The target was a restriction endonuclease from Flavobacteriales, possibly a single domain of the enzyme.

Target sequence: MIQTIENPETVKELLESIVTHLENRGYENIKADHPDYETPTKFIQQNDESELIPDVTARRNGSKYYFEIAQKTDKKDELVSKWKLLATMAHIKNSQFKVFVPHGSMQFTRRILKQNNIDAGVVSI

Starting binder sequence: DRERFSLKEYRVEDDDDGDKILIIILSLSPNDILVLAFESEEDFEEGKRRAEELIERARRELQ

Folding the sequences together gives this model.
């Protein structure tokens, strides 16, 4: 059961790869939930002021897109709620919600998306 | 207990497009999660009222 504790250097390398991927596809104004990047616009819960922060946002052709990095978690309820929220926001913005899937997380990601009917693109990384 | 049903409210202020959006996340069961978005306070309050009615109806059906 030992969960791999996410190494900060590995997260930074993954984010750099994702940012390069997005830049190559014409995305601009890229923000990420990481100290080296500008923080994406937060969703603030009304009751307790807790914050829900997308992993990555970017703009393309005047539309705002939402992105998440798939990581296996025991807190599936929170993940599903977050991904459904982001998919809904993407729909409102006439854009897409996409999930970047690192090695070893594809089956987990596809299961979550299918079981919860989440409209999301999947990008292997 | 209330753990089976939840209603959470979020807001987005000062979005990149200048939009202010109010959001309800309504959970009726583990795989039955509904997200509703509103651009006005009036519509949000009506949506919240309807969501609370759905929760009450669902609770009665479990009894």

Nothing here was measured: the structures were computed, and every effect on binding was judged from a model's assessment of the interface.

## Round 1: Val35Met

Val35, on the binder's third strand, rested against Lys84, Leu85 and Thr88 of a target helix. Replacing it with methionine was predicted to weaken binding greatly. Met35 reached only Thr88, and the binder's Tyr10 lost touch with the target's Phe43, Ile44 and Leu52, although small gains appeared elsewhere. The longer side chain probably fitted poorly against the helix and shifted the binder. Valine was retained.

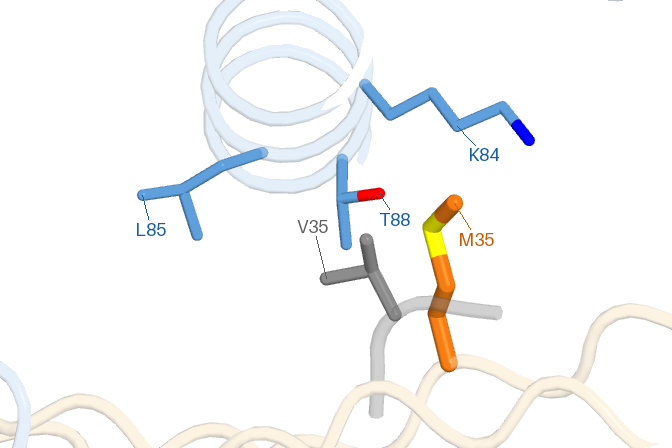
Val35Met beside the target's Lys84, Leu85 and Thr88, with the old side chain in gray, the new one in orange and target residues in blue. Throughout, dashed lines are the polar contacts of just the one model drawn; the discussion ignores those that don't recur across predictions.

## Round 2: Glu9Lys + Asp14Glu

Both mutations lay on the binder's first strand, where Glu9 packed against the target's Gln46 and shared a backbone hydrogen bond with it. Asp14 had no lasting contact. The pair was predicted to be severely damaging and was dropped. Lys9 kept the contacts with Gln46 and Glu14 formed a salt bridge with the target's Lys64, but the binder's Arg11 lost its hydrogen bond to Gln46. The charge reversal may have been unfavorable, though neither mutation could be blamed alone.

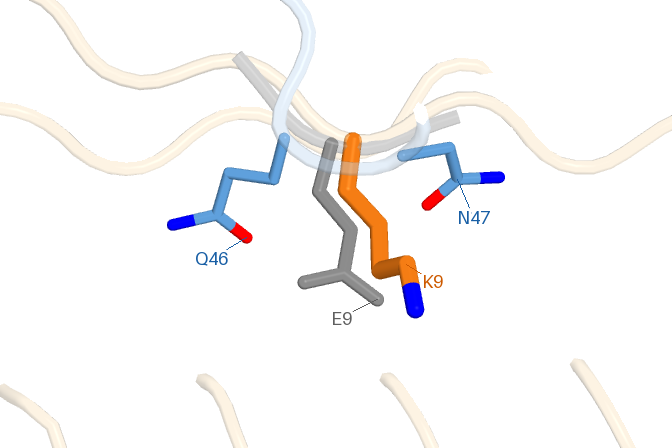
Glu9Lys with the target's Gln46 and Asn47.

## Round 3: Arg11Glu

The binder's Arg11 paired its backbone with the target's Ile44, packed against Ile44 and Gln46, hydrogen-bonded to Gln46 and formed a salt bridge with Glu49. Reversing its charge was predicted to be tolerated, with no clear gain, so arginine stayed. Glu11 gave up the salt bridge and the packing on Ile44 but kept the rest. The bridge was apparently dispensable, as exposed ion pairs often are when water competes for both partners.

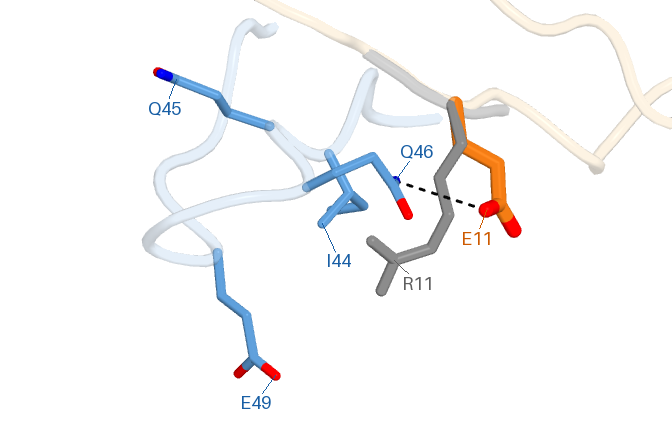
Arg11Glu with the target's Ile44, Gln45, Gln46 and Glu49.

## Round 4: Ile33Lys

On the binder's third strand, Ile33 lay against the target's Val80 and Lys84, and its backbone accepted a hydrogen bond from Lys84. Lysine here was predicted to weaken binding sharply and was not adopted. The variant could not be placed reliably on the target, so its contacts were unknown. A positive charge beside Lys84, in place of a branched hydrocarbon, was a plausible cause.

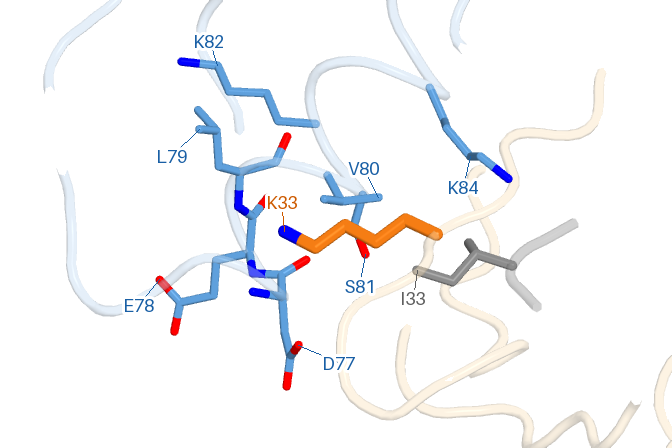
Ile33Lys laid onto the earlier design's pose, with the target's Asp77 to Lys82 and Lys84.

## Round 5: Val35Thr

Threonine, similar to valine in shape, replaced the binder residue that touched the target's Lys84, Leu85 and Thr88. The mutation was predicted to be damaging, though less so than methionine, and was discarded. Thr35 retained only the contact with Thr88. Exchanging a methyl group for a hydroxyl probably spoiled the nonpolar fit, and the two substitutions together suggested that this site needed both compactness and hydrophobicity.

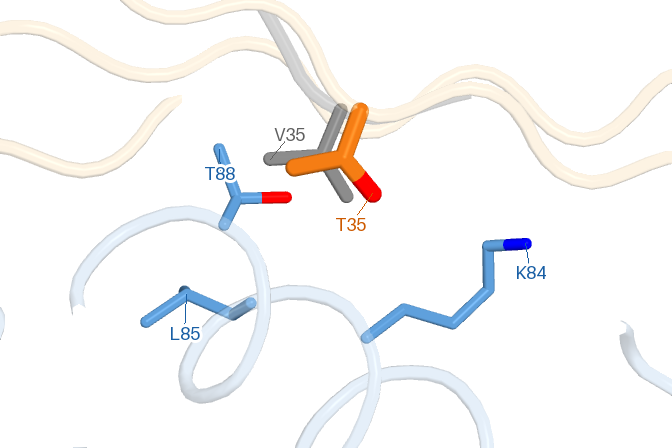
Val35Thr with the target's Lys84, Leu85 and Thr88.

## Round 6: Arg11Glu + Asn31Glu

The charge reversal at the binder's Arg11, which contacted the target's Ile44, Gln46 and Glu49, was combined with a mutation at Asn31, a loop residue that grazed the target's Asn116. Binding was predicted to stay about the same, and neither mutation was kept. Glu11 behaved as in round 3, while Glu31 found no regular partner. The faint contact made by Asn31 seemed to have contributed little.

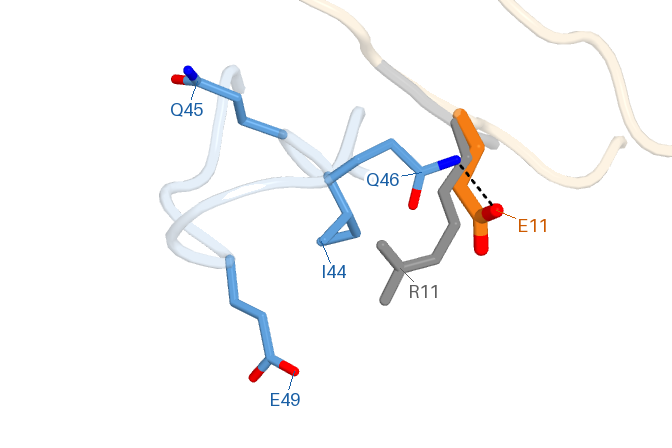
Arg11Glu with the target's Ile44, Gln45, Gln46 and Glu49.

## Round 7: Ile33Val

This mutation removed one carbon from the binder's Ile33, which touched the target's Val80 and Lys84. It was predicted to strengthen binding, and the variant became the best design so far. Val33 no longer reached Val80 but preserved both the packing and the backbone hydrogen bond with Lys84. No added contact explained the gain. A smaller, uncharged side chain may simply have let the strand settle more comfortably against the helix.

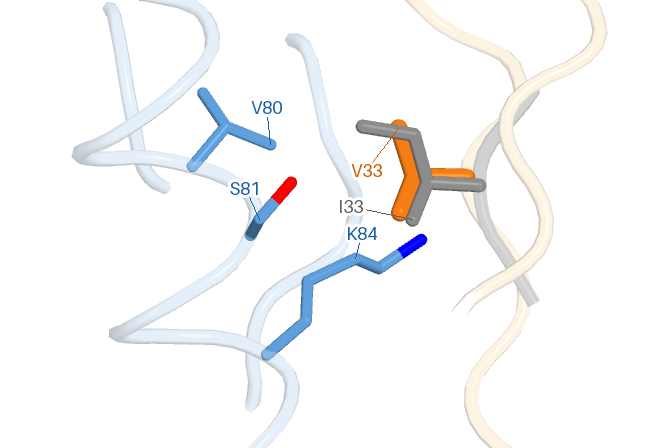
Ile33Val with the target's Val80, Ser81 and Lys84.

## Round 8: Glu13Leu

Glu13, on the binder's first strand, only brushed the target's Thr41. Leucine in its place was predicted to be highly damaging, and glutamate remained. Leu13 was just as marginal a contact. The binder's Lys8 picked up the target's Gln45, while Arg11 lost its packing on Ile44 and its bridge to Glu49. Similar losses had been tolerated in round 3, so the contacts did not account for the result. Removing a negative charge near a lysine-rich surface may have mattered.

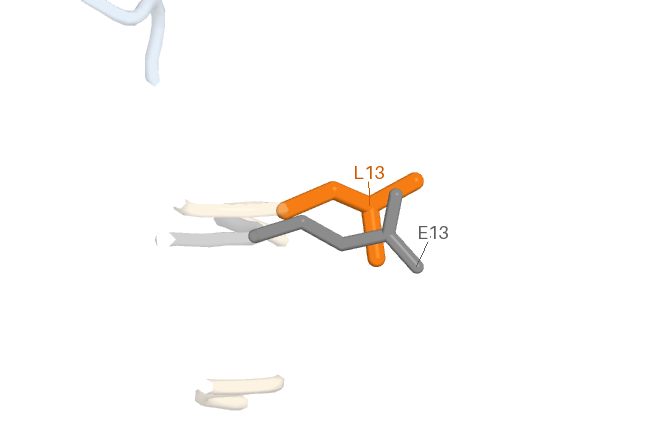
Glu13Leu, with no target residue close enough to be drawn.

## Round 9: Glu9Asp

Aspartate shortened the binder's Glu9, the partner of the target's Gln46, without altering its charge. This was predicted to weaken binding relative to the best design so far and was not carried forward. Asp9 kept the existing contacts and even added a hydrogen bond to Gln46, and the binder's Lys8 again touched Gln45. The cause may therefore have lain within the binder, since aspartate is less suited to a β-strand than glutamate.

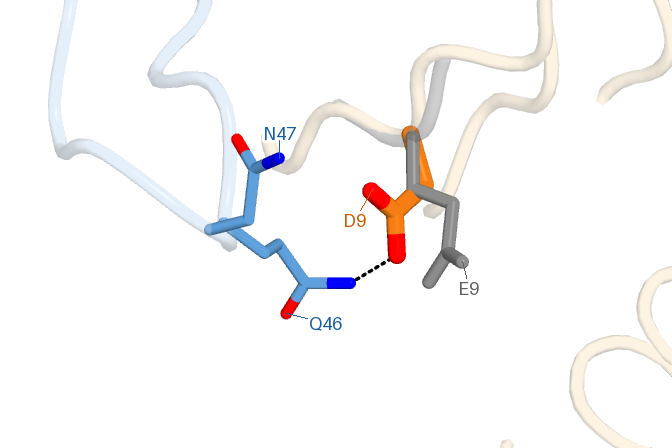
Glu9Asp with the target's Gln46 and Asn47.

## Round 10: Glu9Leu + Tyr10His

The binder's Glu9 lay against the target's Gln46, and its neighbor Tyr10 spread over Phe43, Ile44, Gln45 and Leu52. Together the mutations were predicted to weaken binding substantially, and both were set aside. Leu9 kept only the backbone bond, His10 fell short of Leu52, and the binder's Arg11 lost its hydrogen bond to Gln46, although the binder's Phe44 now touched that residue. The smaller, more polar ring may have covered the patch poorly, but losing Glu9 could equally have been responsible.

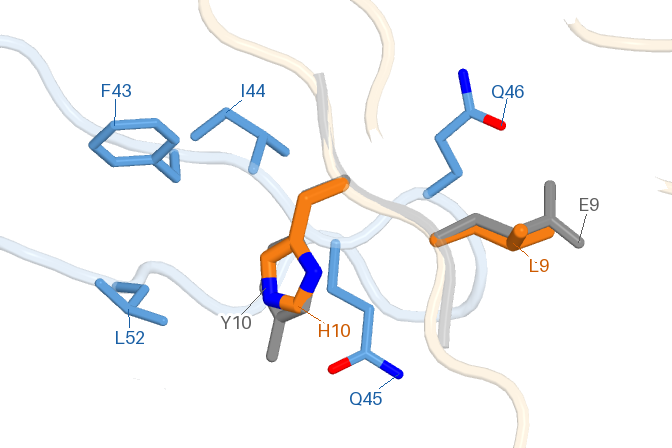
Glu9Leu + Tyr10His with the target's Phe43, Ile44, Gln45, Gln46 and Leu52.

## Round 11: Arg11Lys + Asp16Gln

The binder's Arg11 engaged the target's Ile44, Gln46 and Glu49, while Asp16, in a binder loop, formed a salt bridge with the target's Arg59. The combination was predicted to be very damaging and went no further. Lys11 retained only the backbone bond to Ile44 and packing on Gln46. Gln16 hydrogen-bonded to the target's Asn29 and Arg59 but could not form an ion pair. Because position 11 had tolerated glutamate, suspicion fell on the lost charge at 16 or the lost hydrogen bond to Gln46, without separating them.

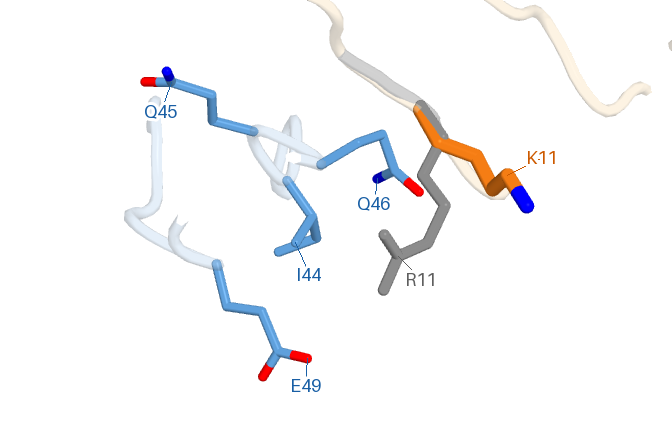
Arg11Lys with the target's Ile44, Gln45, Gln46 and Glu49.

## Round 12: Ile25Leu

Ile25, on the binder's second strand, packed against the target's Leu85. Its isomer leucine was predicted to leave binding essentially unchanged, so isoleucine was retained. Leu25 touched the target's Ser81 instead, while the binder's Tyr10 reached Leu85 and Ile23 reached Met89. Neighboring side chains appeared to compensate, keeping the hydrophobic face of the helix covered.

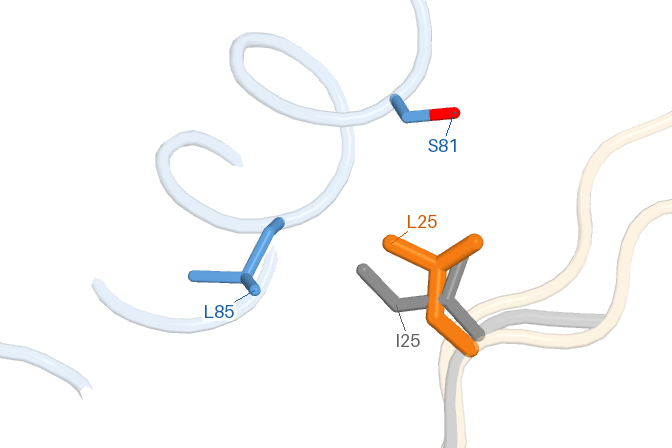
Ile25Leu with the target's Ser81 and Leu85.

## Round 13: Glu39Phe

Glu39 sat in a loop after the binder's third strand, without a persistent target contact. Phenylalanine there was predicted to be advantageous and joined Val33 in the best design so far. The new ring made only glancing contact with the target's Ile92. It may have offered that nonpolar residue a better neighbor than a carboxylate, but so light a touch did not fully explain the improvement.

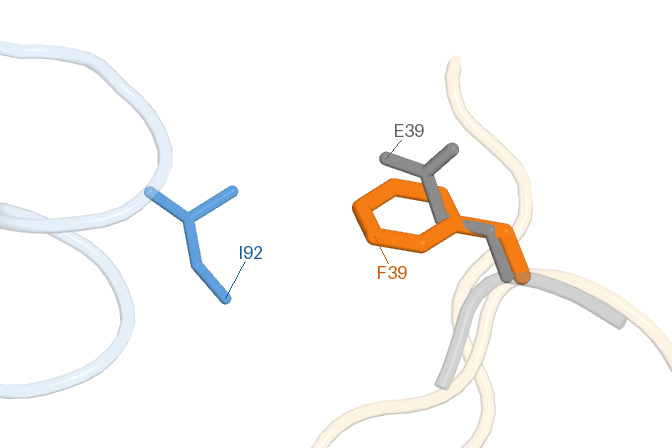
Glu39Phe with the target's Ile92.

## Round 14: Ala37Val

Ala37, on the binder's third strand, was just within reach of the target's Ile92. Enlarging it to valine was predicted to make little difference, and alanine stayed. Val37 packed against Ile92. Elsewhere, the binder's Asp16 gained a salt bridge with the target's Arg59, while Asp19 lost one with Lys93. There was evidently room for a larger side chain, but filling it brought no net benefit.

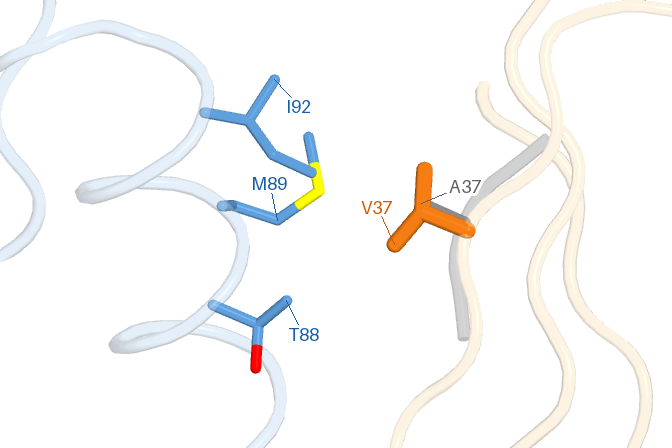
Ala37Val with the target's Thr88, Met89 and Ile92.

## Round 15: Ile23Tyr

From the binder's second strand, Ile23 contacted both Phe43 on a target strand and Leu85 on the target helix. A large weakening of binding was predicted for tyrosine, which was rejected. Modelling gave no dependable arrangement of the complex, leaving the explanation tentative. A bulky, rigid ring tipped with a hydroxyl probably could not fit the nonpolar space that isoleucine had occupied.

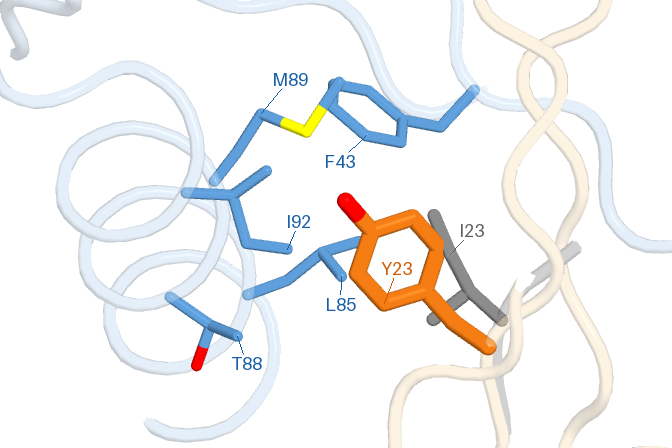
Ile23Tyr with the target's Phe43, Leu85, Thr88, Met89 and Ile92.

## Round 16: Ser27Arg + Asn31His

Ser27, on the binder's second strand, had no consistent partner, and Asn31 in the following loop skimmed the target's Gln115 and Asn116. The pair was predicted to strengthen binding, and both entered the best design so far. Arg27 packed against the target's Asp77, formed a salt bridge with it, and hydrogen-bonded to its backbone and to Ser81. His31 packed against Gln115 and hydrogen-bonded to Asn116. The larger side chains probably extended the interface enough to outweigh the loss of the backbone bond from the binder's Val33 to Lys84, though their separate contributions were unknown.

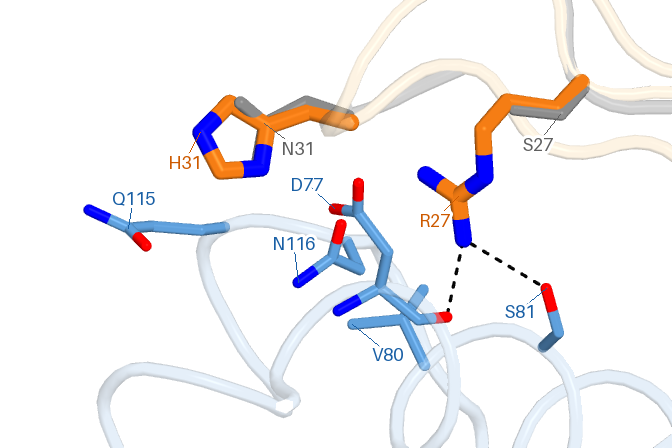
Ser27Arg + Asn31His with the target's Asp77, Val80, Ser81, Gln115 and Asn116.

## Round 17: Tyr10Phe + Ile23Leu

The binder's Tyr10 covered the target's Phe43, Ile44, Gln45 and Leu52, and Ile23 touched Phe43 and Leu85. The two mutations were predicted to be tolerated without improving binding, and were not kept. All those contacts survived, with Phe10 also reaching Leu85 and Leu23 reaching Met89. The binder's Glu13 added a backbone bond with the target's Lys42. Preserving size and nonpolar character seemed sufficient here, and the tyrosine hydroxyl appeared unnecessary.

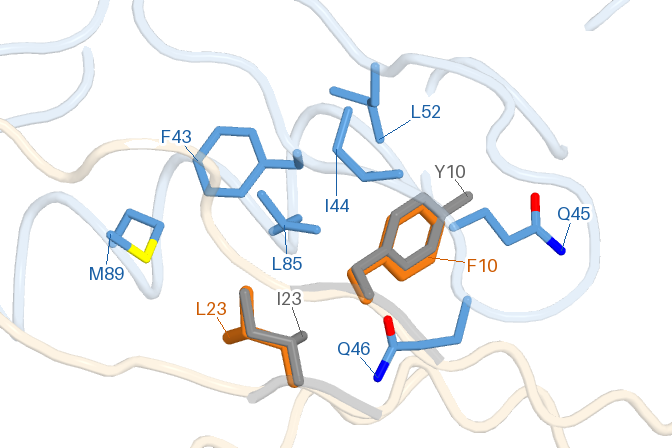
Tyr10Phe + Ile23Leu with the target's Phe43, Ile44, Gln45, Gln46, Leu52, Leu85 and Met89.

## Round 18: Val12Ile

Val12, on the binder's first strand, leaned against the target's Phe43. With isoleucine, predicted binding was much as before, and valine was kept. Ile12 touched Phe43 and gained no new partner. Both residues are branched, hydrophobic and well suited to strands, which probably made them interchangeable.

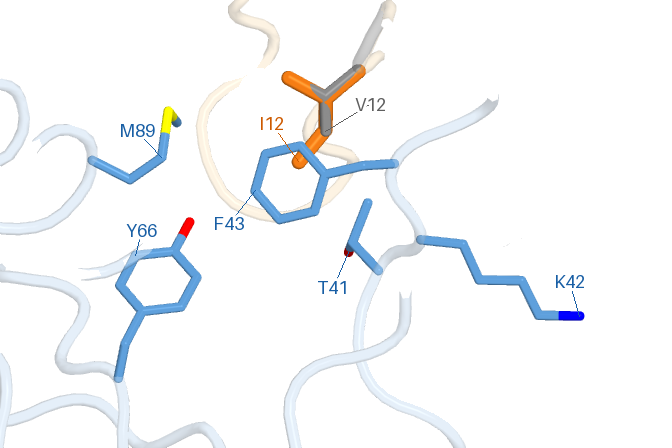
Val12Ile with the target's Thr41, Lys42, Phe43, Tyr66 and Met89.

## What the predictions favored

The best design overall emerged in round 16 and carried Ser27Arg + Asn31His + Ile33Val + Glu39Phe. It was predicted to bind far more strongly than the starting design, and its interface was modelled with confidence.

Final binder sequence: DRERFSLKEYRVEDDDDGDKILIIILRLSPHDVLVLAFFSEEDFEEGKRRAEELIERARRELQ

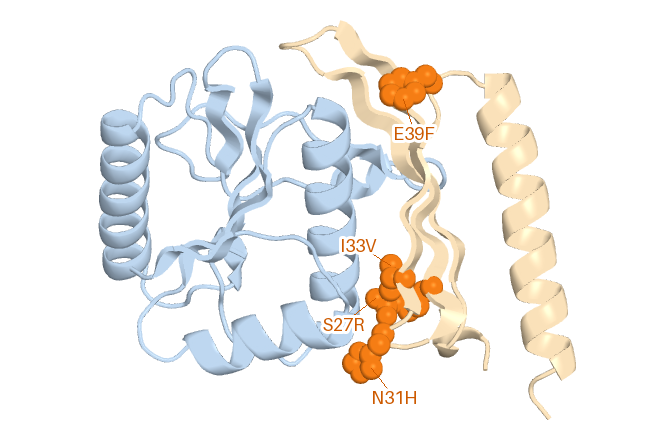
The final complex, with the target in pale blue, the binder in pale orange and the side chains that differ from the start as orange spheres.

The predictions favored a binder strand whose backbone paired with the target's Ile44 and Gln46, beside a closely fitted nonpolar surface over Phe43, Leu52, Lys84, Leu85 and Thr88. On the binder, that meant tyrosine or phenylalanine at position 10, aliphatic residues at 12, 23 and 25, and compact valines at 33 and 35.

Around this core, the preferred design kept Glu9 and Glu13 and presented aspartates at 14 to 17 and 19 to the target's Lys31, Arg59, Lys64 and Lys93. It gained from Phe39 near the target's Ile92, and from Arg27 and His31 together, facing Asp77 and Ser81, and Gln115 and Asn116, respectively. A positive charge at binder position 11 was optional.

The changes to avoid, according to the predictions, were a bulky ring at binder position 23, lysine at 33, a longer or polar side chain at 35, leucine at 13 and aspartate at 9. Extra contacts alone did not ensure stronger predicted binding.